A glutamate in a surface loop of methionine aminopeptidase from Saccharolobus solfataricus marked this target site, accepting hydrogen bonds from a run of serines in the starting nanobody. Every structure and binding outcome described here was computed, not measured.

Target sequence: MTEDELNKLLLAGKIAAKARDEVSLDVKASAKVLDICEEVESIIIENKAFPSFPCNISINSEAAHYSPTINDEKRIPEGAVVKLDLGAHIDGFISDTAITISLDSRYQRLLDASKTALEAAITNFKAGLSIGEIGRVIEKVIRAQGYKPIRNLGGHLIRRYELHAGVFIPNVYERGLGVIQSDSVYAIEPFATDGGGEVVEGKSITIYSLKNPNIKGLSSRENELIDFIYTRFNYLPFSERWLKEFSTNVDELRNNIKNLVKKGALRGYPILIEIKKGVVSQFEHTVIVKGDSIIVSTKSL

Starting nanobody: QVQLVESGGGVVQPGRSLRLSCAASGFTFNYYDMGWYRQAPGKQRELVASISSSGGSTNYADSVKGRFTISRDNSKNTMYLQMNSLKPEDTAVYYCAAGRYYEWGLSYDYWGQGTQVTVSS

Modelled complex:
Amino acid sequence: MTEDELNKLLLAGKIAAKARDEVSLDVKASAKVLDICEEVESIIIENKAFPSFPCNISINSEAAHYSPTINDEKRIPEGAVVKLDLGAHIDGFISDTAITISLDSRYQRLLDASKTALEAAITNFKAGLSIGEIGRVIEKVIRAQGYKPIRNLGGHLIRRYELHAGVFIPNVYERGLGVIQSDSVYAIEPFATDGGGEVVEGKSITIYSLKNPNIKGLSSRENELIDFIYTRFNYLPFSERWLKEFSTNVDELRNNIKNLVKKGALRGYPILIEIKKGVVSQFEHTVIVKGDSIIVSTKSL
Amino acid sequence: QVQLVESGGGVVQPGRSLRLSCAASGFTFNYYDMGWYRQAPGKQRELVASISSSGGSTNYADSVKGRFTISRDNSKNTMYLQMNSLKPEDTAVYYCAAGRYYEWGLSYDYWGQGTQVTVSS
């Protein structure tokens, strides 16, 4: 990791933390989810970075992977438990962070479970430690509060333009996952729930990424859309909201995206929902491992 | 060491049945979502069926709905695919895969070597 690469990671982290901390104050009953996520994304762009993925705003039993659509009218319900998940990048050097806000004081203990688990995981995070031991720390904290970790969802290794670089950071103890590497970037994201501790796919798909730009048999318009996506987002996730410059006809745009997913050019990310409809809390930081040191790039300013 | 070992493939006539098994070892099986993929010659690998880590949720490709049934036995670290009413179009190498959700989607980290299924008329 060069000094230039580290500086880009740190700056991307600062920008993501700024957006997270400022916009979380606007998470209130009746607020439009579209307004919240556009504010997040605007702060990132105004600070000379790009969103590393579409702002996620996941409510109650929704664990992850909802981003507002074009003209989205969804509003935050009374008493909601809201996960705000966002990230920034500079030249493909990524930050990834999330916070949970509860509009219902009964869920404070659930939030504390995932937040304290994140703090404990970071305290123990070091090069050479078994990755499964991070899962043990998270699991112990969450279960001690009377909740369950989500076992089939977790954090990940990050690389340049690669949000999921193949290494999983679990929320439960597991052996055989290897060790934390120096000179590496990880997202650590404990998920706690009062439900069954497992996510399943829901029906809504609002987030996509480029999968294979070389699919044969595409129309000229479909190939133009792939080129637009690659030029602007590389292989990072994107929202239909970011494609308005390509096409102002929303129905045509959605049909093109649907066809490209069907043909294997794009990947869709269905909403993830807690299997028993339990409420989900998430807190997330990006950590940089450099030598024997840990830097939390998304730490509050 | 992680291993996923498929068995139960073979050559069968159209309309007949096969049951595939995937024996897993070297990881905590009940933490993982499981899937069956297939790849016919010259085609992209495609998802056939998937099953959640508890077994509580399943998903199927449209081409196999109503004919194939995925299941798992977490006490035996084994996943199954019951394939009924087989068609020549089902001819492929079938792979079992294990994965979990990163924040950004299901990622299958472990793959078996595959087992050949041939439906010849």

Numbering runs sequentially along each chain, without an antibody scheme. That glutamate, target Glu198, held the binder's CDR2 loop. CDR1 lay against target Arg151 and Glu174, while CDR3 reached toward target His65 and a cluster of acidic residues.

The first design, N30S+Y32H, was a predicted regression from the starting nanobody. Binder Ser30 kept the backbone hydrogen bond to target Arg151. Binder Tyr32, however, had rested against target Glu174 and hydrogen-bonded to it, whereas the shorter histidine hardly reached it, a plausible cause of the loss. The starting sequence remained the current lead.

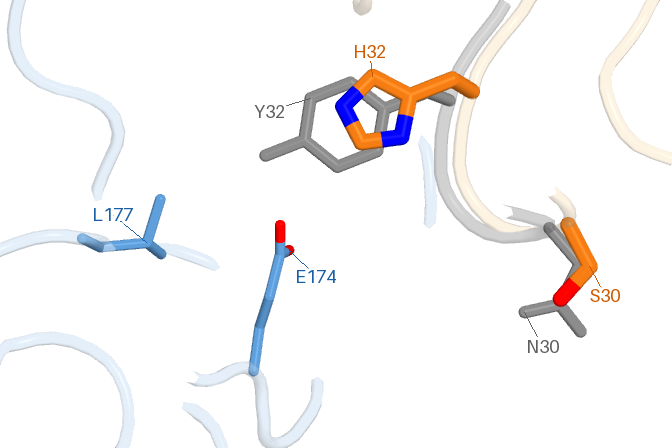
Y32H and N30S are shown with target Glu174 and Leu177, with old side chains gray, new ones orange and target residues blue. Throughout, dashed lines are the polar contacts of just the one model drawn; the text follows the consensus of the predictions, so the two can differ.

N30S+G56Y was predicted to make the binder less potent than the current lead. Binder Ser30 again preserved its backbone bond, and in CDR2, Tyr56 leaned on target Ile275, which glycine had only grazed. These contacts did not explain the decline.

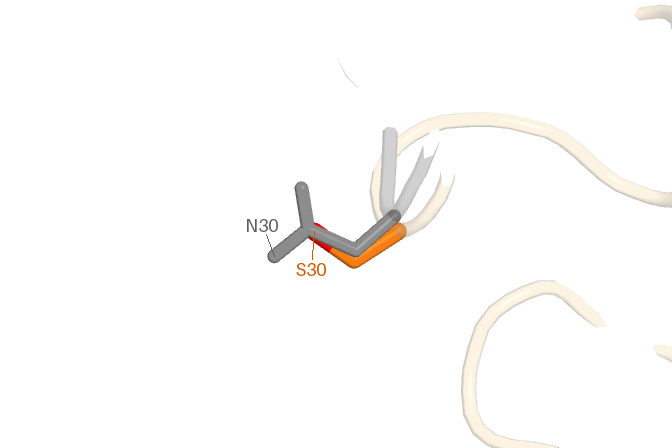
N30S is shown with no target residue near enough to draw.

Given N30S+S54T, modelled binding probably dropped. Binder Thr54 kept serine's hydrogen bonds to target Glu198 and added some packing, but binder Ser30 now only brushed target Arg151, and binder Asp33 came near the like charge of Glu198. Either shift might have offset the packing, and the pair was not kept.

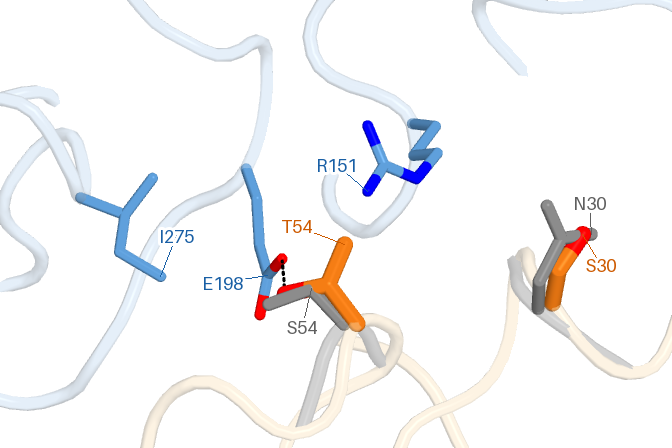
S54T and N30S are shown with target Arg151, Glu198 and Ile275.

N30S+S107E was a computed improvement on the current lead. In CDR3, Ser107 had made no lasting contact, while the longer, negatively charged glutamate formed a salt bridge with target Arg267. Binder Ser30 kept its backbone bond, although binder Ser52 lost its hydrogen bond to target Glu198 and binder Asp33 approached that residue. The salt bridge seemed the likeliest benefit, and both replacements were carried forward.

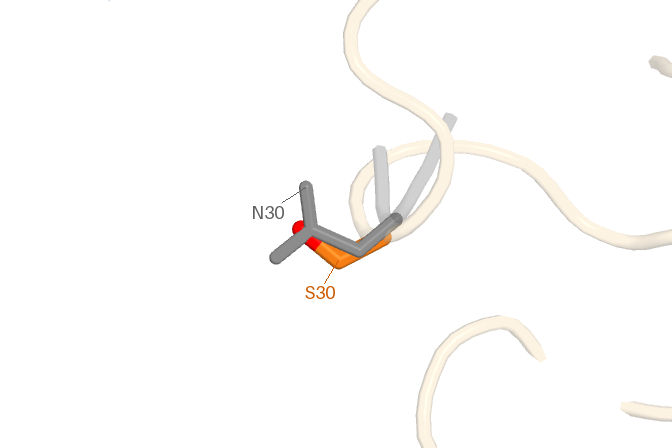
N30S appears alone, with no target residue within drawing range.

E107S+Y110H was expected to leave the binder less potent than the current lead. Target Arg267 lost both its salt bridge and a hydrogen bond to the backbone of binder Leu106. Neither tyrosine nor histidine at binder position 110 steadily touched the target, so suspicion fell on the return to serine.

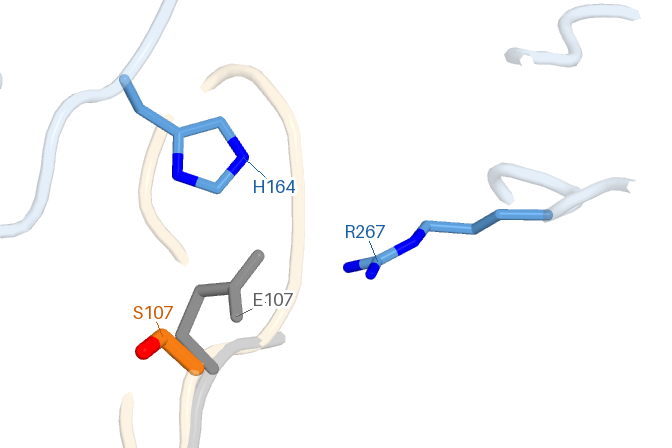
E107S is shown with target His164 and Arg267.

With S57T+E107S, predicted binding fell sharply. In CDR2, Thr57 sat against target Val200 just as serine had. Both links to target Arg267 disappeared again, and binder Tyr31 came away from target Glu174. The contacts did not make clear why this loss was so large.

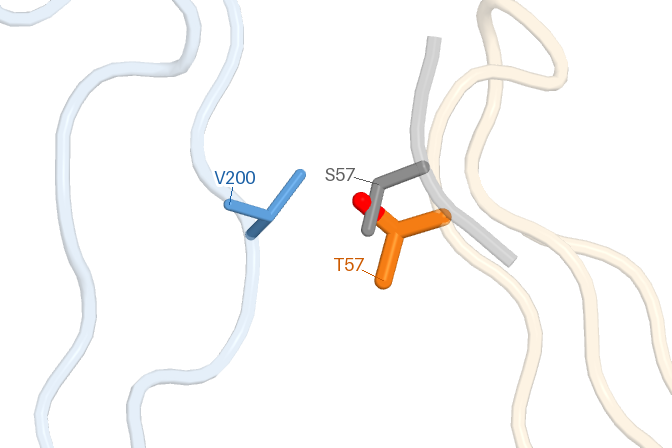
S57T is shown beside target Val200.

S50V+E107S was a modelled step back from the current lead. Position 50 in CDR2 had no stable target contact before or after, and binder Ser107 merely grazed target His164 in place of the salt bridge. Binder Tyr31 lost its packing with target Glu174, and binder Glu103 and Leu106 lost backbone bonds to target Gly154 and Arg267, respectively.

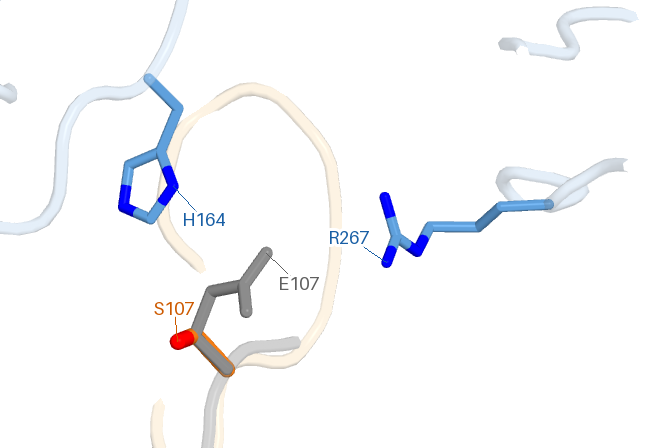
E107S appears alongside target His164 and Arg267.

Y31F+E107S was predicted to render the binder less potent. In CDR1, Phe31 still lay against target Arg151, Val172 and Glu174, but lacked the hydroxyl that had bonded to the backbone of target Tyr173. The salt bridge from binder position 107 went too, so the hydroxyl's own value remained unknown.

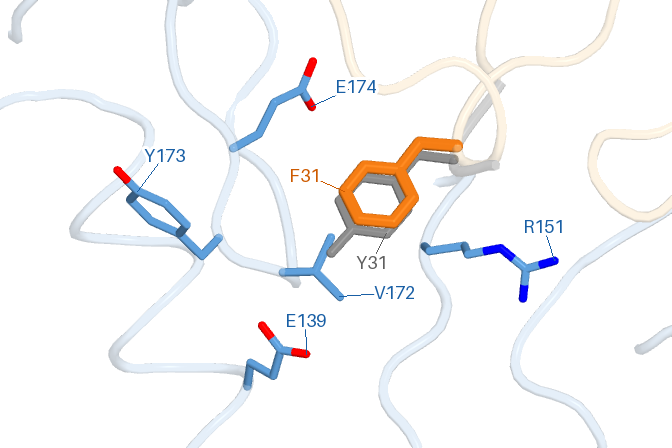
Y31F is shown among target Arg151, Val172, Tyr173 and Glu174.

Computed binding dropped with S30T+E107S. Binder Thr30 retained the backbone bond to target Arg151, while the links to target Arg267 were lost. The current lead had now outperformed every subsequent design lacking binder Glu107, which supported a role for that residue, although its removal had always accompanied another replacement.

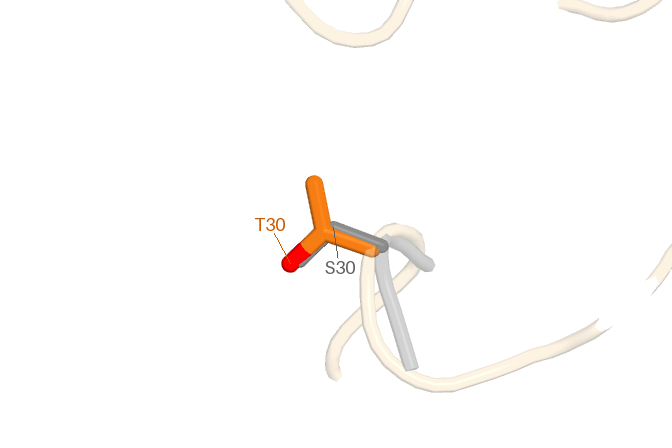
S30T is shown with no target residue close enough to include.

S53G+E103G was a predicted advance on the current lead. Binder Glu103 had hydrogen-bonded to target His156, but placed its negative charge near target Asp85, Asp96, Glu189 and Glu284. Glycine removed that charge while keeping backbone bonds to target His65 and Gly154. Binder Gly53 gave up serine's side-chain bonds to target Arg151 and Glu198 but kept its backbone bond to the latter, and binder Ser30 lost its bond to Arg151. Relief of repulsion plausibly outweighed these losses, though neither replacement was tested alone. Both were kept.

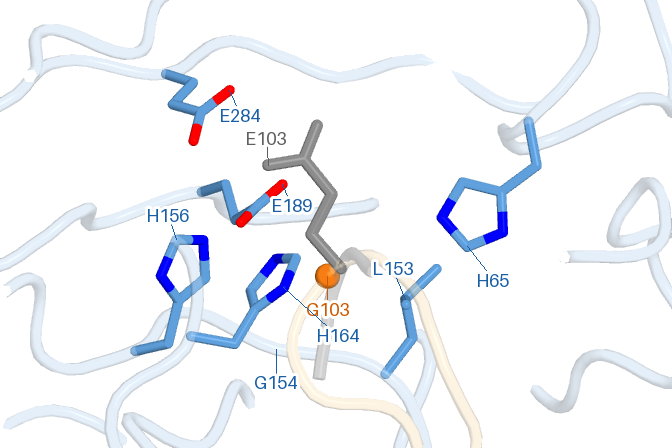
E103G is shown with target His65, Gly154, His156, Glu189 and Glu284.

G103K+E107D was expected to make the binder less potent than the current lead. Binder Lys103 formed salt bridges with target Asp85, Asp96 and Glu284, while the shorter binder Asp107 traded the bridge to target Arg267 for a hydrogen bond to target His164. That trade may have been costly, or stripping water from lysine may have cost more than its new partners repaid.

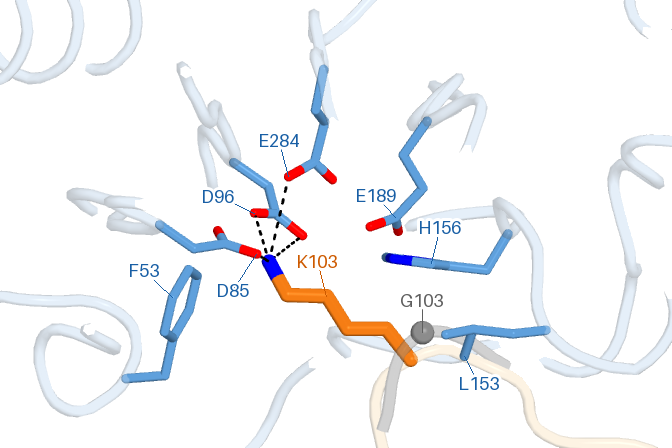
G103K is shown among target Phe53, Asp85, Asp96, Glu189 and Glu284.

Given Y102H, predicted binding rose slightly. In CDR3, Tyr102 had touched target His156, His164, Gly166, Val167 and Phe168, whereas histidine kept only Phe168. Elsewhere, binder Ser52 regained its bond to target Glu198. The smaller ring may have fitted more easily, though the contacts alone did not establish why. This design became the current lead.

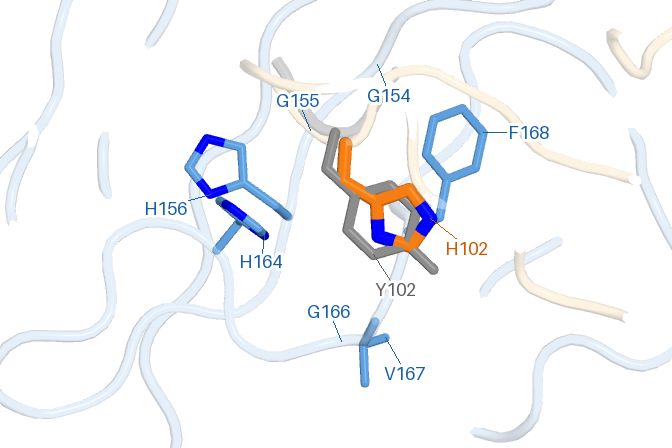
Y102H is shown with target His156, His164, Gly166, Val167 and Phe168.

Y101L was a computed regression from the current lead. Binder Tyr101 had paired its backbone with target Asn152 and Gly154, nestled against target Leu153, Val199 and Leu272, and hydrogen-bonded to target Glu201. Leucine retained only packing with Asn152 and Leu272. The nanobody shifted, and its Tyr32, Asp33 and Ser52 lost hydrogen bonds. Despite new contacts elsewhere, this suggested that tyrosine's broad ring and polar tip anchored the whole arrangement.

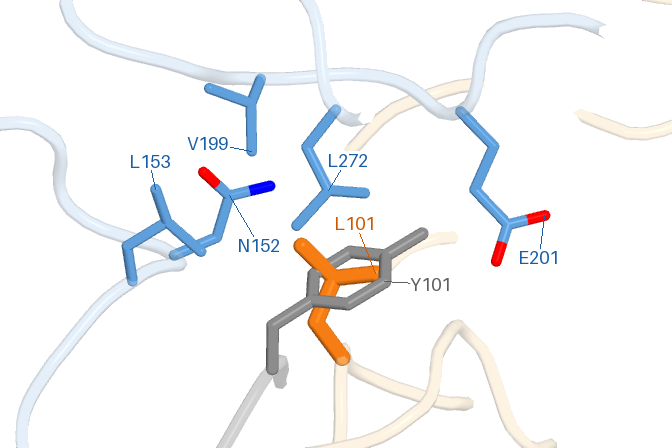
Y101L is shown with target Asn152, Leu153, Val199, Glu201 and Leu272.

G53S+H102Y+G103K was predicted to render the binder far less potent. Binder Ser53 and Tyr102 recovered most of their earlier contacts, and binder Lys103 again bridged to the target's acidic cluster. Blame could not be assigned to one replacement. Still, designs with glycine at 103 had beaten those with either glutamate or lysine, hinting that the pocket disfavored a long side chain of either charge.

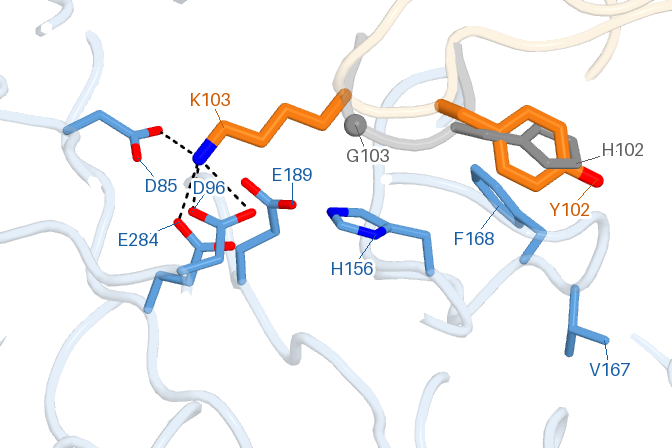
G103K and H102Y are shown with target Asp85, Asp96, Phe168, Glu189 and Glu284.

With Y31D+R100S, modelled binding dropped steeply. Binder Asp31 gained a salt bridge to target Arg151, but lost tyrosine's packing against target Val172 and Glu174 and brought a like charge near the latter. Binder Ser100 still touched target Asn152 and Phe168, yet lacked arginine's salt bridge to Glu174. Binder Tyr32 also lost its bond to that glutamate, although binder Thr28 gained bonds there. Together, the replacements probably turned a favorable charge environment into a repulsive one.

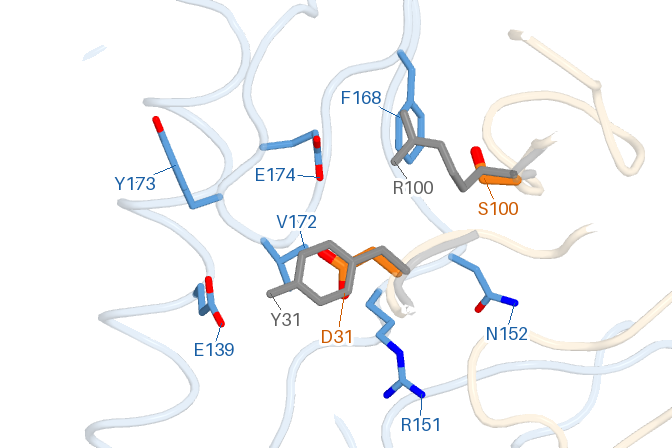
Y31D and R100S are shown with target Arg151, Asn152, Phe168, Val172 and Glu174.

The best design overall carried N30S+S53G+Y102H+E103G+S107E. It was predicted to bind far better than the starting nanobody, with a confidently modelled interface.

Final sequence: QVQLVESGGGVVQPGRSLRLSCAASGFTFSYYDMGWYRQAPGKQRELVASISGSGGSTNYADSVKGRFTISRDNSKNTMYLQMNSLKPEDTAVYYCAAGRYHGWGLEYDYWGQGTQVTVSS

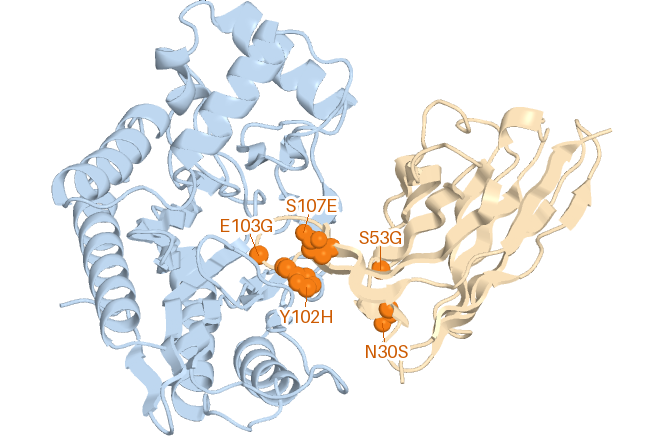
The whole final complex is shown with the target pale blue, the binder pale orange and the side chains that differ from the start as orange spheres.

The predictions favored an interface carried by CDR3: tyrosine at 101 against the target patch around Leu153 and Glu201, glycine at 103 beside the acidic cluster, and glutamate at 107 reaching target Arg267. Histidine had a slight edge at binder position 102, and binder Trp104, never varied, supplied packing around target Phe53 and Leu163. Near target Glu174, the favored binder kept Tyr31, Tyr32 and a positive Arg100, while its small residues at 52 to 54 hydrogen-bonded to target Glu198.

The predictions argued against leucine at binder position 101 and, less directly because replacements came together, against a long charged side chain at 103, a shorter one at 107, or an acid at 31 combined with the loss of Arg100. Added contacts, even salt bridges, did not reliably improve predicted binding.